User: The target is UPF0235 protein SAMN02745221_00332 from Syntrophomonadaceae.

Target sequence: MVRITEVDGRIRLNVKVLPRSSRNGIAGEEGETLKVKLNAPPVDGEANKALTAFLADMLGVPKKDVVIVKGETARHKVVEIRGIDALTCRQIIGQKITG

Starting antibody Fv, with heavy (HC) and light (LC) chains each numbered sequentially: VH: QVQLVQSGAEVKKPGSSVKVSCKASGGTFRIGYESWVRQAPGQGLEWMGRISLIHGTTNYAQKFQGRVTITADESTSTAYMELSSLRSEDTAVYYCASYGLINYVLINGLHIWGQGTMVTVSS VL: DIQMTQSPSSLSASVGDRVTITCRASQGIRSMLAWYQQKPGKAPKLLIYDASNLQTGVPSRFSGSGSGTDFTFTISSLQPEDIATYYCQQLMYLSATFGGGTKVEIK

In silico complex, binder last:
Amino acid sequence: MVRITEVDGRIRLNVKVLPRSSRNGIAGEEGETLKVKLNAPPVDGEANKALTAFLADMLGVPKKDVVIVKGETARHKVVEIRGIDALTCRQIIGQKITG
Amino acid sequence: QVQLVQSGAEVKKPGSSVKVSCKASGGTFRIGYESWVRQAPGQGLEWMGRISLIHGTTNYAQKFQGRVTITADESTSTAYMELSSLRSEDTAVYYCASYGLINYVLINGLHIWGQGTMVTVSS
Amino acid sequence: DIQMTQSPSSLSASVGDRVTITCRASQGIRSMLAWYQQKPGKAPKLLIYDASNLQTGVPSRFSGSGSGTDFTFTISSLQPEDIATYYCQQLMYLSATFGGGTKVEIK
């Protein structure tokens, strides 16, 4: 089950990026980590930009409110999100995993 | 360590409103997601709604939409549930309950419960 | 709102028996389900979160399993102190609905 933490209205979750996909999307979960497939080059800032844009759109928050706070050069990243409560975030992610 | 303490029992007339409070105290309770659950005598648990104390966002069960209002005062860690247009079938124990942000981690479960508030609606 | 169908509504069993309670969700809820114990005159107590994780301090005779729409709660060896009503709750959707409850008694 994807692990969600919340401190002072900011939520964090662990993401594993799967680059070189035919489209952006939720690819399920691995342990407590959310898997995200991206139509982007496998390394560099293009995957990071695609990830934050995809998550912002999915969650209905501005792009500036989704930031990578750890693992900027790794497949395993920590993403911080503001402008949405943790219960709503969990619900949207959960529905996308099942959908 | 963390406790949810609710306001006392109330007796109300049909057509009136009731407002029940739920205050978090003790421990390291940092983020309040307060849910409200009621239980009529001899009946099961019925989820009514919830509020995020920090965000102020609410969600209500469809059955109570338009009659229930949940509010919060983050500075006092207190949530309030107001149920309007009371009927005899609203006689129940009303519980507040919290999602556990234990070490800031959200779990799928209500792990802290208030003691309950009996609301009796009678003519 | 999502429907949670809990069964049976009541059961009687002997001390030491294995007790099984089921919940079925009207839609997929992944593992976003909790189990509660409620004794008369008391608030509910969380036993299991995320469908299968024991809450701290809960005896190991309690267990939960399942995902998607079908969930099972088990007491491996019923004890006298386990007399209570048990509830499931889904937490995936906006309305975090409860099942109807199962009253457990000792024969």

Advisor: All structures and binding effects here are computed predictions, not measurements.

User: The first mutant combines HC I31V/G32S in CDR-H1 with LC S31R in CDR-L1. Neither HC residue has a steady target contact, and LC S31 only grazes target M1. What happens?

Advisor: It is predicted to bind more tightly and becomes the current lead. LC R31 rests against target M1 and HC S32 brushes target E6, though HC H55 loses its hydrogen bond to E6. Better coverage of M1 may help, but no substitution is isolated.

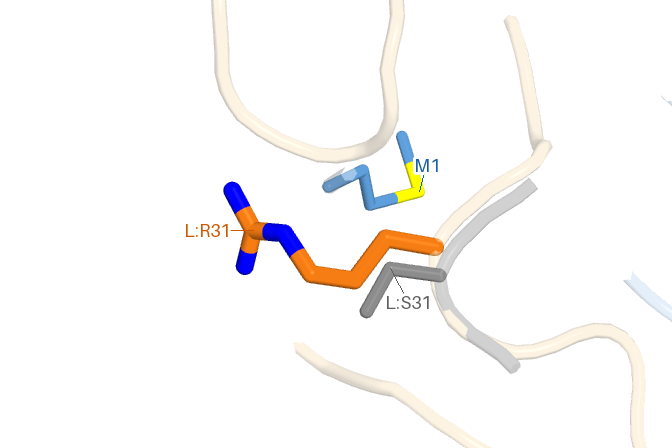
LC S31R beside target M1, with the old side chain gray, the new one orange and target residues blue. Dashes in these pictures mark polar contacts in a single prediction; the discussion ignores those that don't recur across predictions.

User: What about LC L94I in CDR-L3, where leucine lies against target Q91?

Advisor: Predicted binding is about the same, so the lead stays. Isoleucine hardly reaches Q91, suggesting that this contact contributes little.

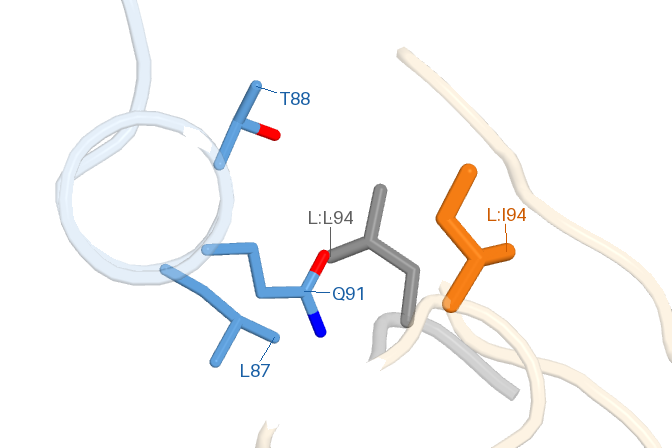
LC L94I near target L87, T88 and Q91.

User: HC Y104 in CDR-H3 touches target V7 and makes a backbone-to-backbone hydrogen bond with target E6. How does Y104K fare?

Advisor: The modelled interaction is essentially unchanged, and the substitution is not kept. Lysine preserves both contacts, so the aromatic ring seems dispensable.

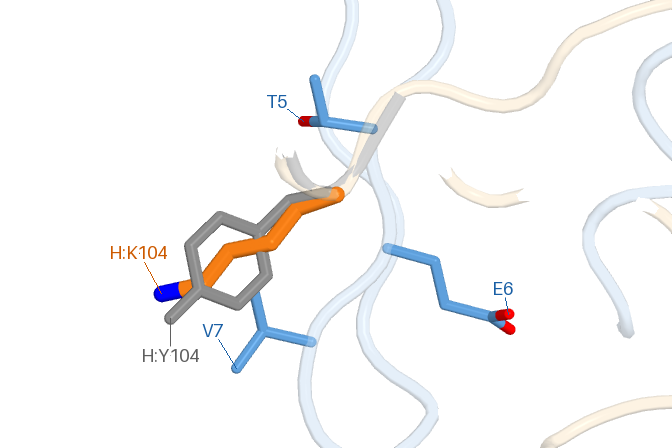
HC Y104K alongside target T5, E6 and V7.

User: And the opposite charge there, HC Y104D?

Advisor: Again, predicted binding holds level and the lead stands. Both contacts persist, although LC M32 slips off target M1. Since either charge is tolerated, this position probably works through its backbone.

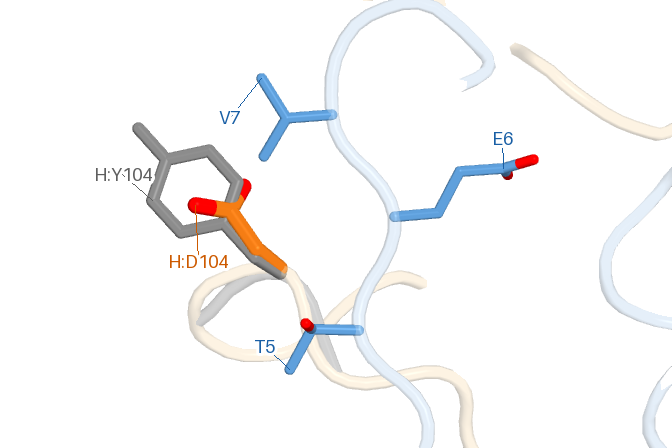
HC Y104D alongside target T5, E6 and V7.

User: Next is HC N108W in CDR-H3 with LC R30F/M32F in CDR-L1. HC N108 hydrogen-bonds to target R90. LC R30 forms a salt bridge with target E29 and touches M1, I97 and T98, while LC M32 contacts target M1 and R90.

Advisor: This mutant is predicted to bind much more weakly and is dropped. HC W108 reaches target I4, A86, L87 and R90, and both phenylalanines make contacts. However, the E29 salt bridge disappears, as does HC L106's backbone bond to target I4. Three large rings may crowd the site, but their effects cannot be separated.

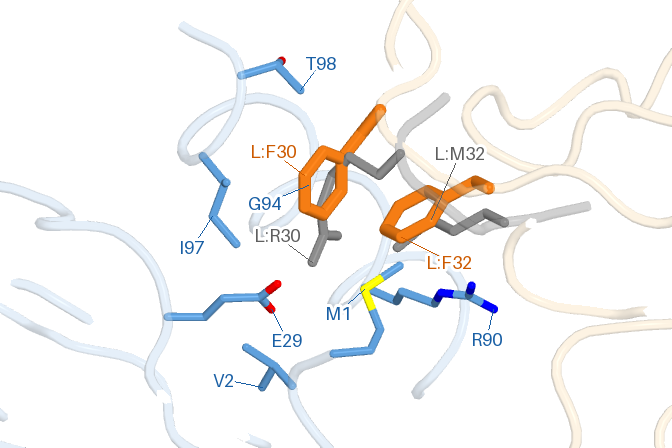
LC R30F/M32F among target M1, V2, E29, R90, G94, I97 and T98.

User: What if that R90 partner alone changes, as HC N108K?

Advisor: There is no clear shift in predicted binding, and the lead remains. Lysine makes no steady target contact and HC Y104 loses its backbone bond, while LC D50 gains a salt bridge to target R90. The changes may offset each other.

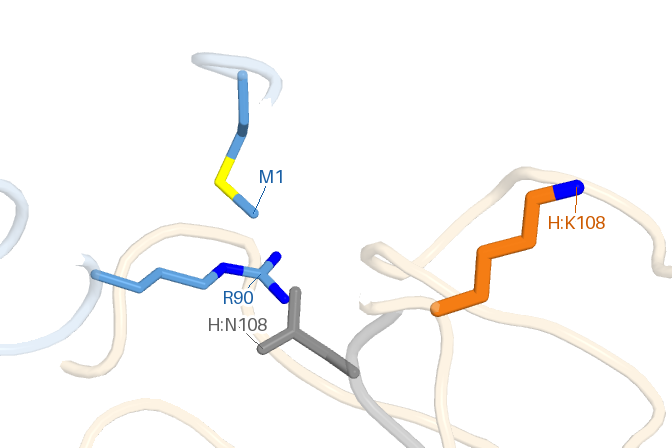
HC N108K near target M1 and R90.

User: HC H55 in CDR-H2 sits against target G9, I84 and D85. What does H55N do?

Advisor: The modelled interaction gets stronger, making this the current lead. Asparagine hydrogen-bonds to the backbone of target G83. HC S32 and S52 gain hydrogen bonds to target E6 and D85, respectively, while HC Y33 loses its bonds to target E6 and A86. The smaller amide probably lets the loop settle more favorably.

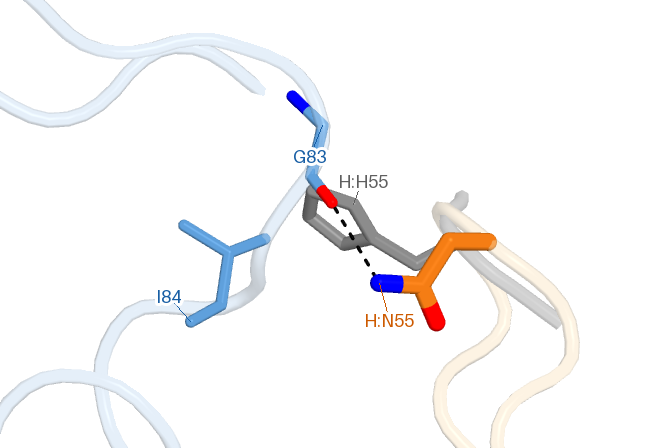
HC H55N by target G83 and I84, with the old binder laid onto the new pose.

User: Now HC S52T/I54R/V105D. In CDR-H2, S52 hydrogen-bonds to target D85, and I54 covers target G83, I84 and D85. In CDR-H3, V105 touches target R3.

Advisor: Predicted binding becomes far weaker, so none is kept. HC D105 gains a salt bridge with target R3, but HC T52 merely touches D85, HC R54 shifts to target G9, and HC N55 loses its G83 bond. Disrupting CDR-H2 may outweigh the new charge pair, though the blame cannot be assigned individually.

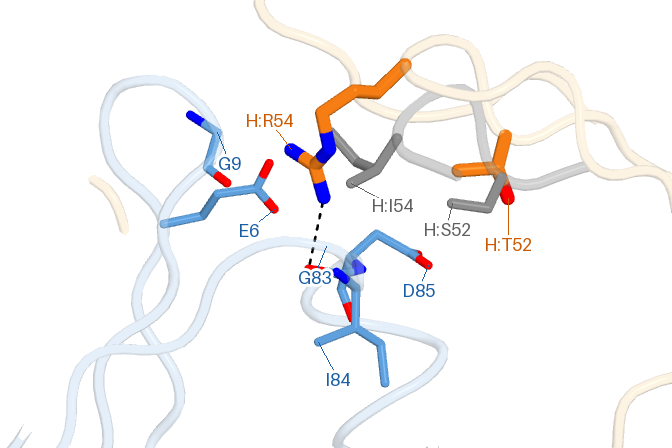
HC I54R and S52T near target E6, G9, G83, I84 and D85.

User: In the current lead, HC N108 only skims target M1, L87 and R90. How about N108G?

Advisor: That mutant is predicted to bind more tightly and takes over as the current lead. Glycine has only slight contact with R90. Elsewhere, HC Y99 gains contact with target D85 and LC R30 with target M1, while HC S52 loses its D85 bond. Removing the side chain may give CDR-H3 room or flexibility to fit.

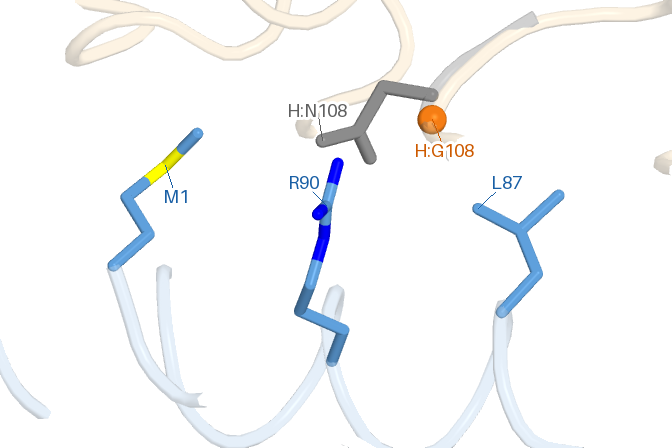
HC N108G near target M1, L87 and R90.

User: HC S32 hydrogen-bonds to target E6. What comes of S32T?

Advisor: The modelled interaction stays much the same, as does the lead. Threonine's hydroxyl preserves the bond, and its extra methyl apparently adds nothing.

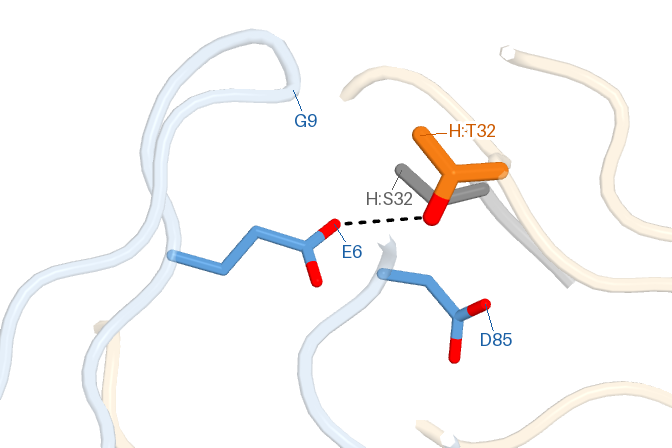
HC S32T near target E6, G9 and D85.

User: Consider HC N55S/Y99R/L106I. N55 bonds to the target G83 backbone. In CDR-H3, Y99 hydrogen-bonds to target E6 and the A86 backbone and touches D85 and L87. L106 pairs backbones with target I4 and contacts A86, L87 and R90.

Advisor: It is predicted to bind more weakly and is set aside. HC S55 hardly reaches G83, and HC R99 trades tyrosine's broad contact for a salt bridge with E6. HC I106 keeps the backbone bond but loses L87 and R90. Reduced coverage of the target helix is a plausible cause, though no substitution is isolated.

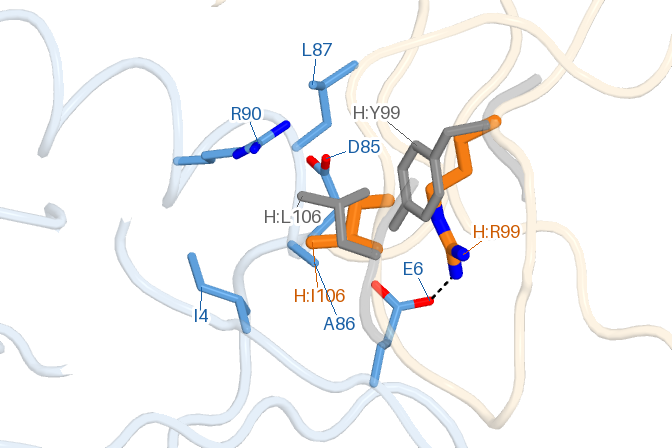
HC L106I and Y99R among target I4, E6, D85, A86, L87 and R90.

User: What about HC Y33T in CDR-H1, where tyrosine rests on target D85 and L87?

Advisor: Predicted binding is comparable, leaving the lead in place. Threonine keeps only the D85 contact. HC Y99 and L106 may already cover L87 sufficiently.

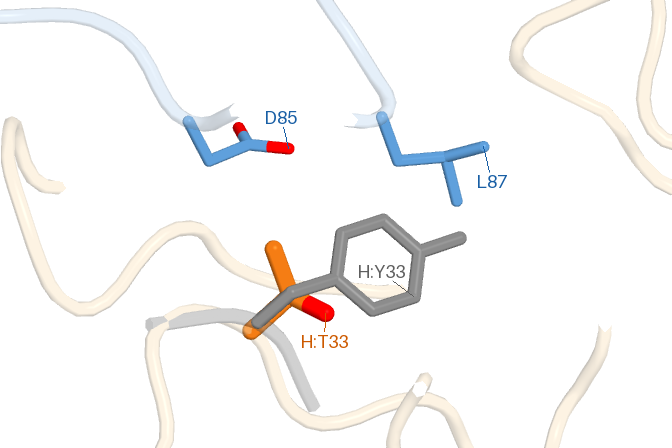
HC Y33T beside target D85 and L87.

User: LC M32 touches target M1 and R90. How does M32V compare?

Advisor: The modelled interaction gets much weaker, and the lead keeps methionine. Valine retains M1 but loses R90, and LC M92 loses its contacts with target Q95. A short, branched side chain probably cannot bridge the space that flexible methionine fills.

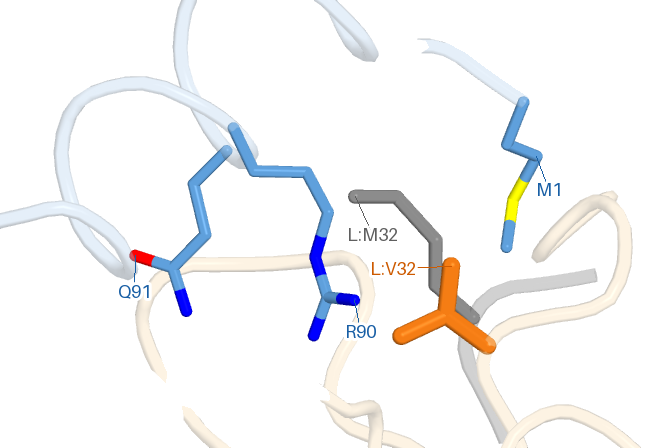
LC M32V near target M1, R90 and Q91.

User: LC M92 in CDR-L3 lies along target G94, Q95 and T98, and its backbone bonds to Q95. What does M92N do?

Advisor: It leaves predicted binding roughly unchanged and is not adopted. Asparagine still touches G94 and hydrogen-bonds to T98, while the LC L94 backbone picks up Q95. Polar bonds seem to compensate for lost packing.

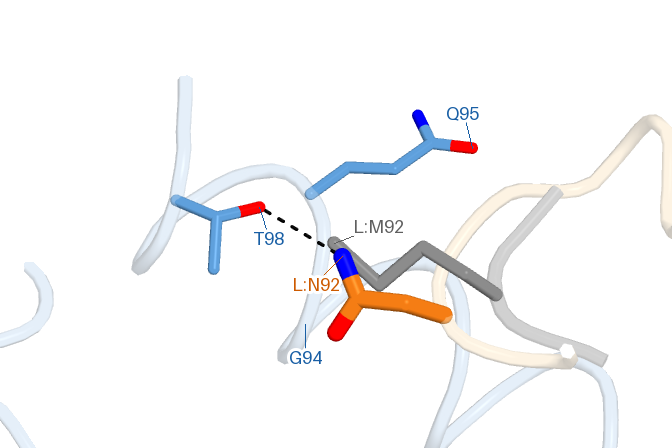
LC M92N against target G94, Q95 and T98.

User: HC S52 now just brushes target D85. And S52W?

Advisor: This mutant is predicted to bind more weakly, so serine stays. Tryptophan hydrogen-bonds to target E6 and covers G83, I84 and D85, but HC I54 and N55 both lose G83. The ring likely displaces neighbors that suit this loop better.

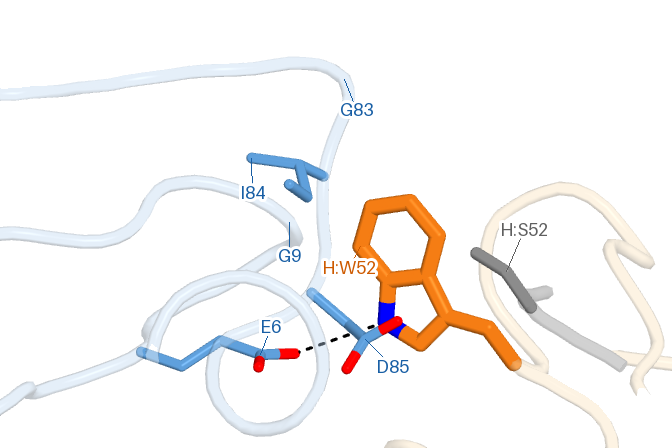
HC S52W among target E6, G9, G83, I84 and D85.

User: Which design is best overall?

Advisor: The one carrying HC I31V/G32S/H55N/N108G and LC S31R. It is predicted to bind much more tightly than the start, with a confidently modelled interface.

Final sequence: VH: QVQLVQSGAEVKKPGSSVKVSCKASGGTFRVSYESWVRQAPGQGLEWMGRISLINGTTNYAQKFQGRVTITADESTSTAYMELSSLRSEDTAVYYCASYGLINYVLIGGLHIWGQGTMVTVSS VL: DIQMTQSPSSLSASVGDRVTITCRASQGIRRMLAWYQQKPGKAPKLLIYDASNLQTGVPSRFSGSGSGTDFTFTISSLQPEDIATYYCQQLMYLSATFGGGTKVEIK

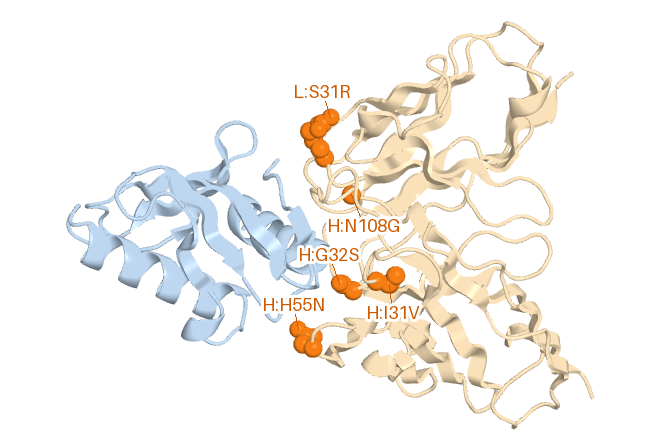
The final complex, with the target pale blue, the binder pale orange and side chains that differ from the start as orange spheres.

User: What does this target want from a binder?

Advisor: The predictions favor CDR-H3 backbone pairing with target I4 and E6, with HC Y99 and L106 covering the helix around target A86 and L87. At the target's G83–D85 loop, they favor a small HC 52, hydrophobic I54 and an amide at 55, with HC R50 forming a salt bridge to D85. A hydroxyl at HC 32 suits target E6, and glycine is preferred at HC 108.

Around target M1 and R90, long, flexible LC M32 has the clearest support. LC R31 adds contact with M1, and LC R30 and D50 supply opposite charges for target E29 and R90. Support for HC I54, Y99 and L106 and LC R30 and R31 comes from combined substitutions, so it is less certain. HC 33 and 104 and LC 92 and 94 tolerate the replacements tried.

The predictions argue against valine at LC 32, bulk at HC 52, several added rings around target M1 and R90, and gaining a salt bridge at the expense of existing packing and hydrogen bonds.